User: The target is a bacterial DUF3151 domain-containing protein.

Target sequence: MAVNIPFGVRVILPDDPDNSREQTEAAQTAFEAGQLDAAAYRERLNTIVRAYPTCLSAWAALGELSLPDDVIAAYAYFRTGYHRGLDRGRASGWNGAQQLPWEHESNRGFLRCLYGLMLAATEINEASEAARTREFLFVLDPENPFEIEPPE

Starting minibinder: MASEDEIERALREFYRRNRRAFWREYRARYRGASRESEHRRLFSILYGFAYVNFGDVDYDWIYDLAWEFLAE

Computed backbone of the complex, before any changes:
Amino acid sequence: MAVNIPFGVRVILPDDPDNSREQTEAAQTAFEAGQLDAAAYRERLNTIVRAYPTCLSAWAALGELSLPDDVIAAYAYFRTGYHRGLDRGRASGWNGAQQLPWEHESNRGFLRCLYGLMLAATEINEASEAARTREFLFVLDPENPFEIEPPE
Amino acid sequence: MASEDEIERALREFYRRNRRAFWREYRARYRGASRESEHRRLFSILYGFAYVNFGDVDYDWIYDLAWEFLAE
């Protein structure tokens, strides 16, 4: 076990596979521009995760799309992307306690999944998980990119 | 699958090596934080470290262990 792992080191995760982050961003841009309706956007995202089950950006987008209307589905999507992100981190040498700053695009899919999980856990009154994920966001990026209420 | 003894040894060594830097940085950023706030932060770090390195770990056990570490 690697017990000599320094605290406070900033890590950049490997990006989503191939160009799947770019595909996700293009679909999201088209949706926001009104060029795709929600059903077509969801189908585009489903196609991406079928081809790339480890694309964190697409799991995050599915969760974000679902959150207003189906918090349980959103929770499942965010949880899936969160766990895939933990796996990617482990495979790349991230120890689970080092920072993953938002400023690096390849970290954003994981952070979006974690933040979405916090929101979904809060909505369903899973208080201990909501508190844990909130604290973990501050561990991973102390600059608070989601502007959530700081812990006391 | 790692045993609780193996996980605990790893967590204790991780904390031993990093505690001074961690608390220095935390307390500089969050002046006057309560013991409860310190516990929540330490718990989150230990749970993240344990999960990434050992997989699915007992949530409540890590929660209690974080209190033990904080008391030292």

Advisor: All structures and binding outcomes here are computed predictions, not assay measurements.

User: In the binder's first helix, F22 rests against target F7. Is predicted binding lost with F22I?

Advisor: No, it's gained. I22 still touches target F7, so a smaller, branched hydrophobic side chain may fit that ring better. This variant becomes the reference, on which further edits build.

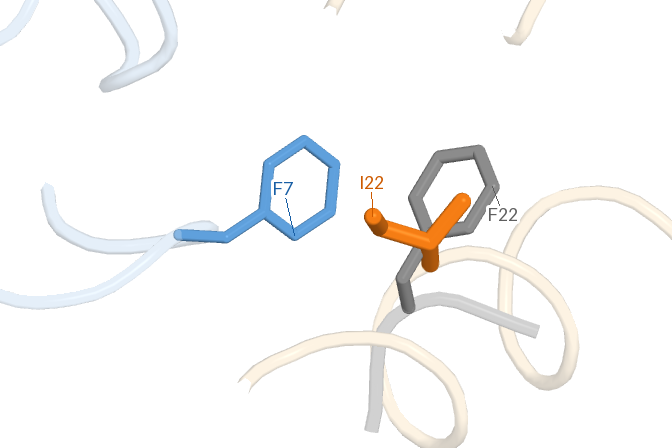
F22I beside target F7, with the old side chain gray, the new one orange and target residues blue. In every panel, a dashed line is a polar contact in that particular model; the description keeps to bonds found in a majority of the models.

User: Binder loop residue R30 is currently a tyrosine, Y30, touching target P151, while second-helix R41 touches target V139 and salt-bridges to E135. Would Y30R+R41Y help or hurt the modelled interaction?

Advisor: Help, and both edits are kept. R30 retains target P151 and takes over the E135 salt bridge, while Y41 lies against V139. Elsewhere, binder R17 and R29 gain hydrogen bonds and Y59 loses its contacts. The exchange may place charge and ring more suitably, though neither edit is tested alone.

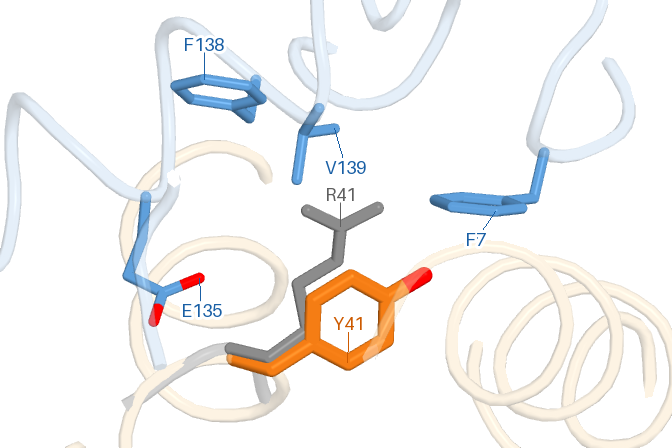
R41Y with target F7, E135, F138 and V139.

User: Binder R29 hydrogen-bonds to target P142's backbone and pairs with E143; second-helix S44 touches target E135. Would R29H+S44A be expected to lose grip?

Advisor: No, its predicted grip tightens, making it the reference. H29 keeps only packing against target P142, while A44 meets E135 and F136. Alanine may sit more comfortably against that target helix, but either edit could be responsible.

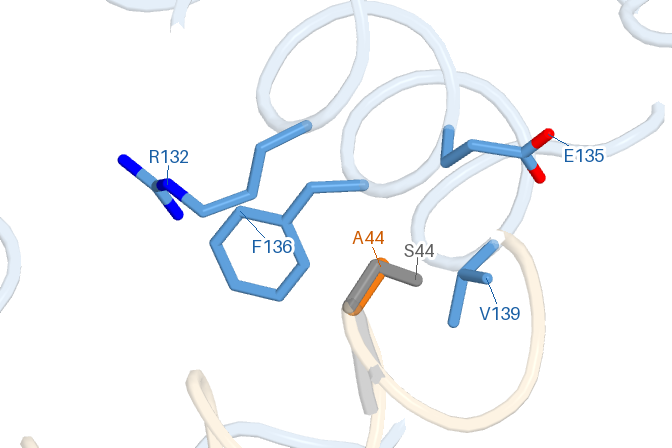
S44A with target R132, E135, F136 and V139.

User: Binder I22 touches target F7, and A44 touches target E135 and F136. What does I22F+A44S do to the complex's predicted strength?

Advisor: Weakens it greatly. F22 still meets target F7, but S44 lacks the F136 contact. Both reversions plausibly worsen the nonpolar fit, and neither is kept.

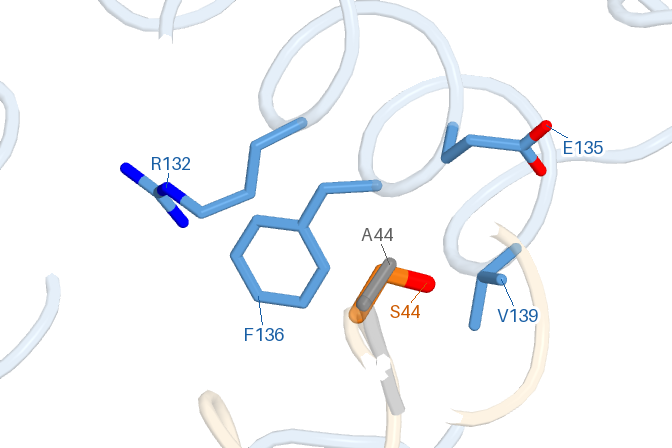
A44S with target R132, E135, F136 and V139.

User: Starting from those same contacts, true or false: I22L+A44M strengthens predicted binding.

Advisor: False; it gets much weaker. L22 keeps target F7, and M44 reaches R132 as well as E135 and F136, while binder F43 loses target R132. Methionine may crowd the helices, although leucine could share the blame.

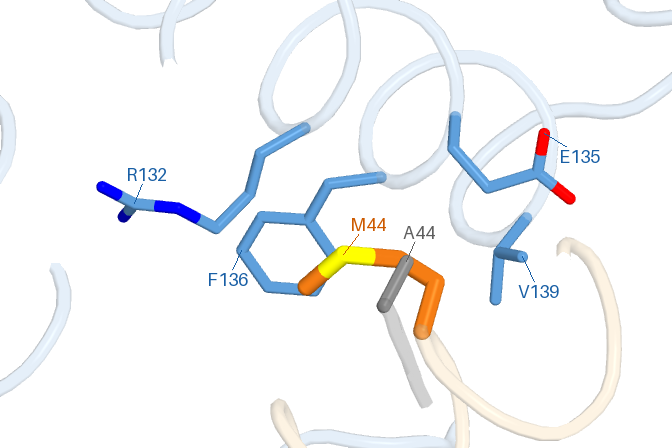
A44M with target R132, E135, F136 and V139.

User: In the binder's second helix, Y51 hydrogen-bonds to target H83 and leans on L86. Is predicted binding lost with Y51E?

Advisor: No, it's gained, and E51 joins the reference. It gives up target H83, keeps L86, hydrogen-bonds to Y82 and forms a salt bridge with R132. These polar partners probably outweigh the losses, which include binder A44's contact with target F136.

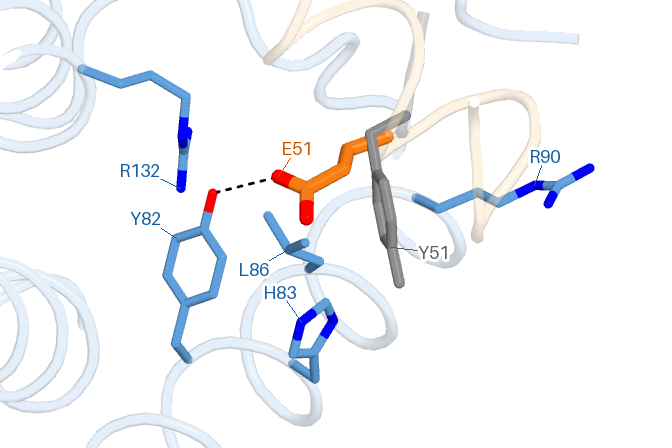
Y51E with target Y82, H83, L86 and R132.

User: First-helix F14 touches target A97. Would F14Y help or hurt the modelled interaction?

Advisor: Neither, really, so F14 stays. Y14 adds contacts with target V3 and F7, including a hydrogen bond to F7's backbone. The contacts don't explain why no benefit follows.

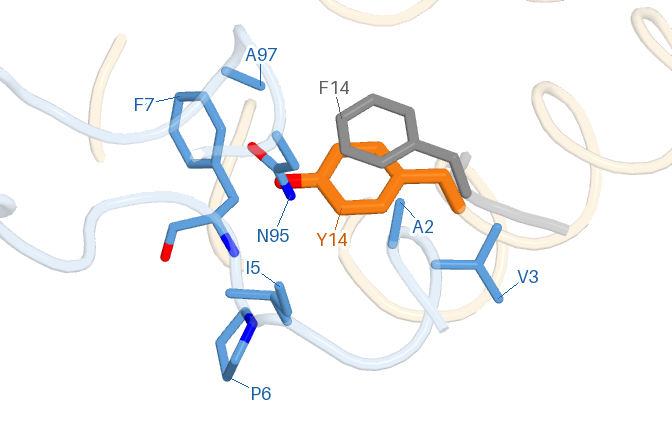
F14Y with target V3, F7 and A97.

User: Binder H29 touches target P142, and R30 meets target E135 and P151. Would H29Y+R30Y be expected to lose grip?

Advisor: Yes, its predicted grip loosens. The tyrosines keep those partners, but Y30 offers target E135 a hydrogen bond in place of a salt bridge. Losing the charge is a plausible cause, though Y29 may contribute.

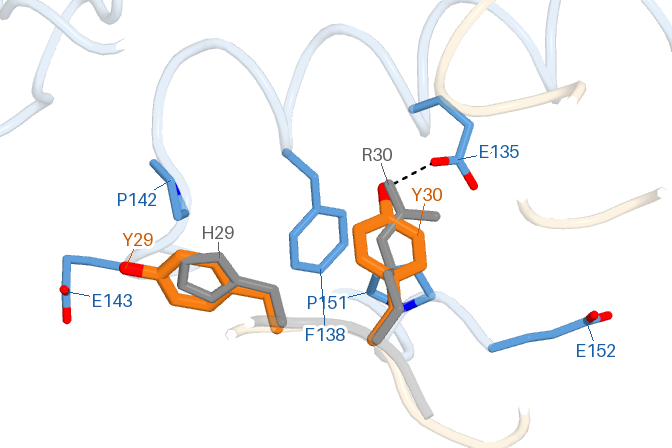
H29Y+R30Y with target E135, P142 and P151.

User: Binder A44 now touches only target E135. What does A44E do to the complex's predicted strength?

Advisor: Weakens it sharply. E44 contacts target R132, E135 and F136 without forming a salt bridge. It probably brings too much bulk, along with a negative charge beside E135.

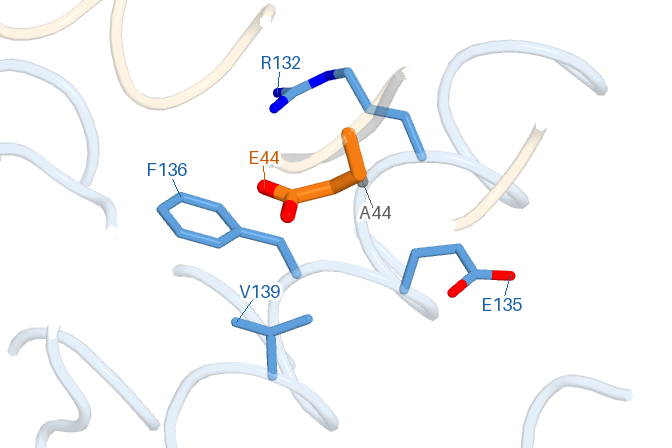
A44E with target R132, E135, F136 and V139.

User: First-helix A21 touches target F7, and third-helix Y59 hydrogen-bonds to target S128's backbone. True or false: A21M+Y59H strengthens predicted binding.

Advisor: False; it is essentially unchanged, and the reference stands. M21 only grazes target F7, and H59 hardly reaches S128, suggesting that the original contacts contribute little.

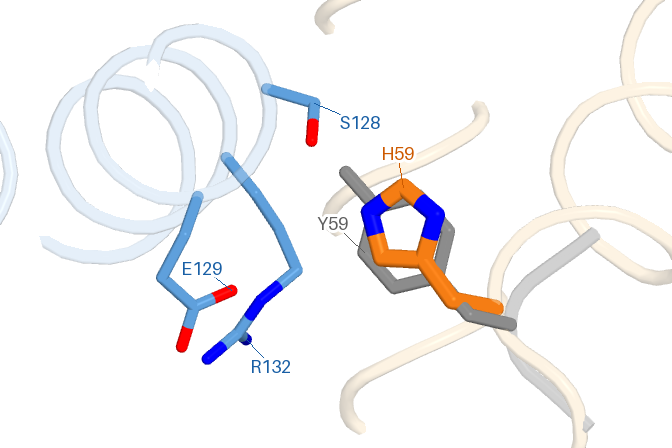
Y59H with target S128, E129 and R132.

User: Second-helix F49 lies against target loop residue N95. Is predicted binding lost with F49E?

Advisor: Yes, it declines steeply. E49 still touches target N95, but the binder shifts position. A charged side chain seems a poor substitute for the ring's broad nonpolar surface.

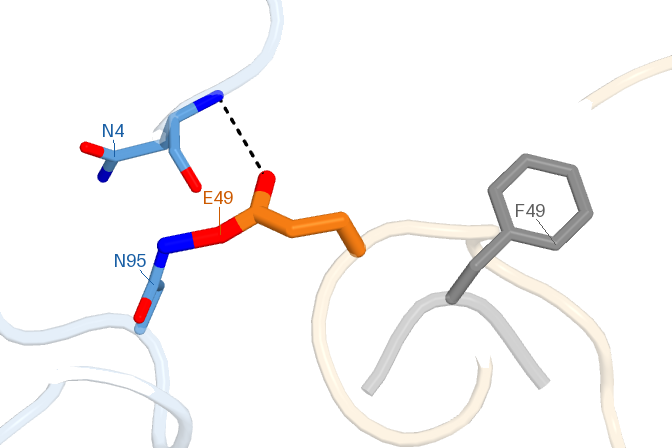
F49E with target N4 and N95, the old binder laid onto the new pose.

User: At that same contact with target N95, would F49T help or hurt the modelled interaction?

Advisor: Hurt, badly. The binder can no longer be placed reliably, so its contacts are uncertain. As neutral threonine also fares poorly, losing the large ring probably matters beyond any effect of charge.

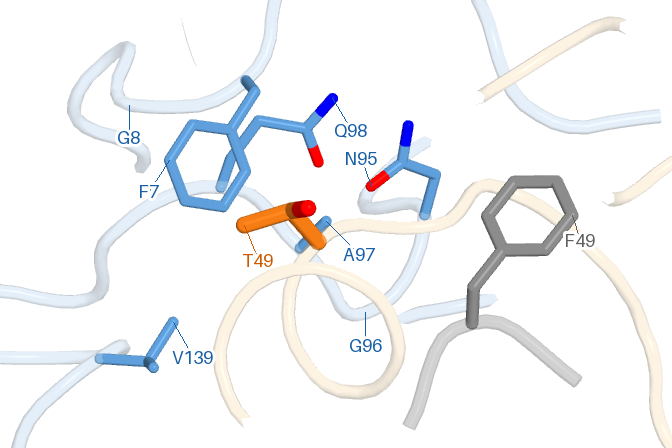
F49T laid onto the earlier design's pose, with target F7, N95, G96, A97 and V139.

User: Binder E51 engages target Y82, L86 and R132. Would E51I be expected to lose grip?

Advisor: Yes, its predicted grip loosens. I51 retains only target L86. With both isoleucine and tyrosine trailing glutamate, the carboxylate's bonds to target Y82 and R132 look valuable.

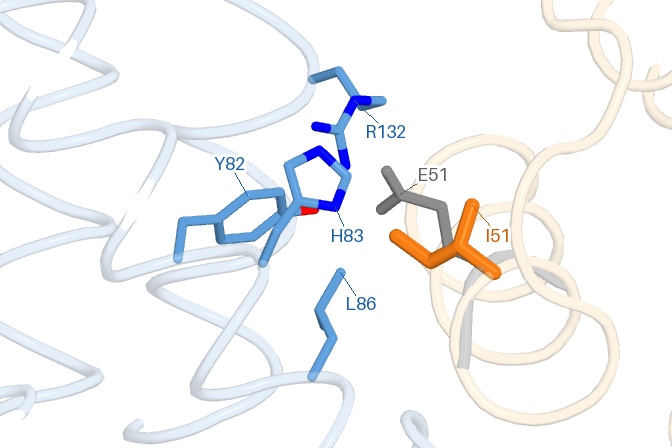
E51I with target Y82, H83, L86 and R132.

User: Binder F14 and I22 touch target A97 and F7, respectively. What does F14S+I22T do to the complex's predicted strength?

Advisor: Weakens it. Neither new residue holds a lasting contact, and binder E25 also loses target F7. New contacts from binder S37 and R40 to target E152 apparently cannot replace the hydrophobic packing. The two edits' effects can't be separated.

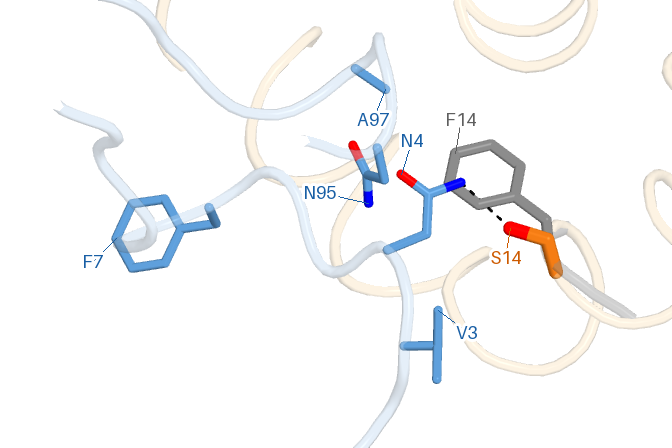
F14S with target V3, F7 and A97.

User: In the binder's first helix, E4 has no stable target contact, and A21 touches target F7. True or false: E4R+A21S strengthens predicted binding.

Advisor: False; it stays about level, and neither edit is kept. R4 finds no lasting partner, and S21 merely brushes target F7, again suggesting that position 21 is peripheral.

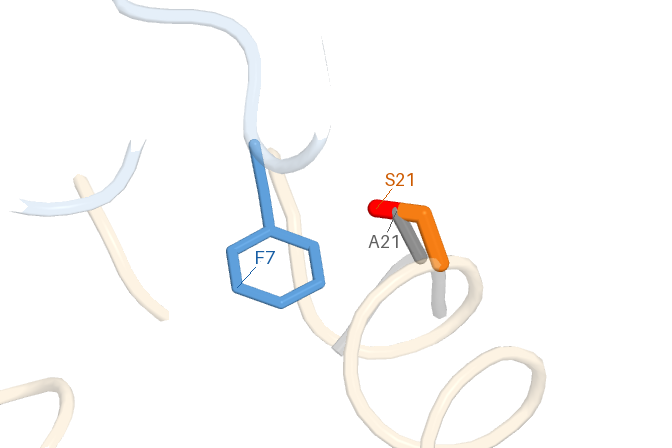
A21S beside target F7.

User: Binder H29 rests on target P142, and A44 on target E135. Is predicted binding lost with H29R+A44N?

Advisor: Yes, it falls substantially. R29 regains its salt bridge to target E143, and N44 hydrogen-bonds to the backbone of R132 and F136. However, binder F43 loses target R132, and Y59 loses its hydrogen bond to S128. Crowding at 44 would fit the earlier variants, though this pair doesn't isolate it.

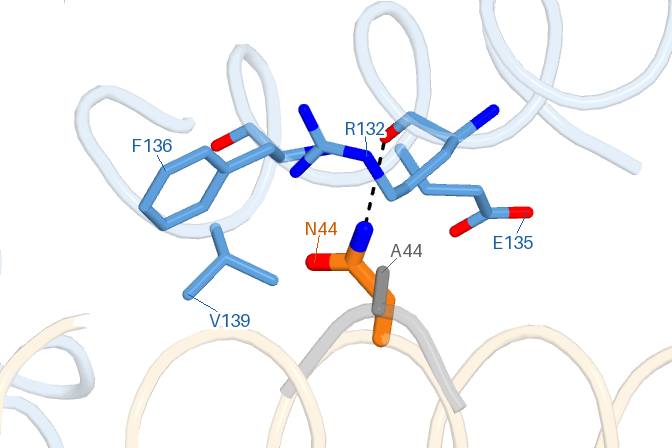
A44N with target R132, E135, F136 and V139.

User: Which design comes out best overall?

Advisor: The one carrying F22I+R29H+Y30R+R41Y+S44A+Y51E. It is predicted to bind far better than the start, with a confidently modelled interface.

Final sequence: MASEDEIERALREFYRRNRRAIWREYRAHRRGASRESEHRYLFAILYGFAEVNFGDVDYDWIYDLAWEFLAE

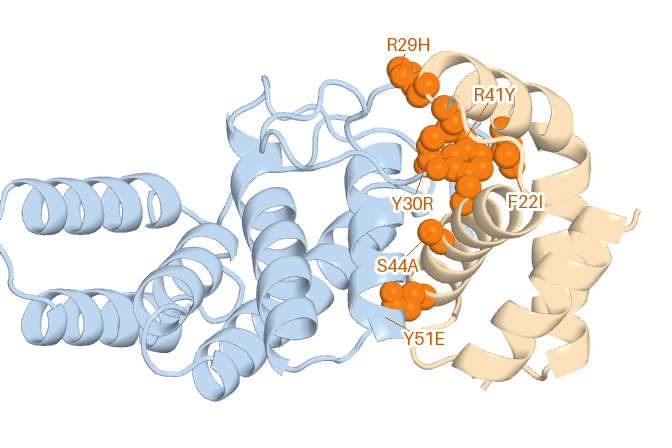
The final complex, with the target pale blue, the binder pale orange and side chains that differ from the start as orange spheres.

User: What does this target want from a binder?

Advisor: On the binder's second helix, the predictions favor phenylalanine at 49 against target N95, glutamate at 51 between target Y82 and R132, and a small alanine at 44 against target E135. On the first helix, they favor isoleucine at 22 beside target F7, with either phenylalanine or tyrosine at 14 near target A97.

Paired edits lend less direct support to binder R30 as a positive partner for target E135, Y41 against target V139, and H29 against target P142. Binder positions 4, 21 and 59 appear tolerant of the edits tried.

The predictions argue against bulk or negative charge at 44, removing the ring at 49, dropping the charges at 30 or 51, and making 14 and 22 both small and polar.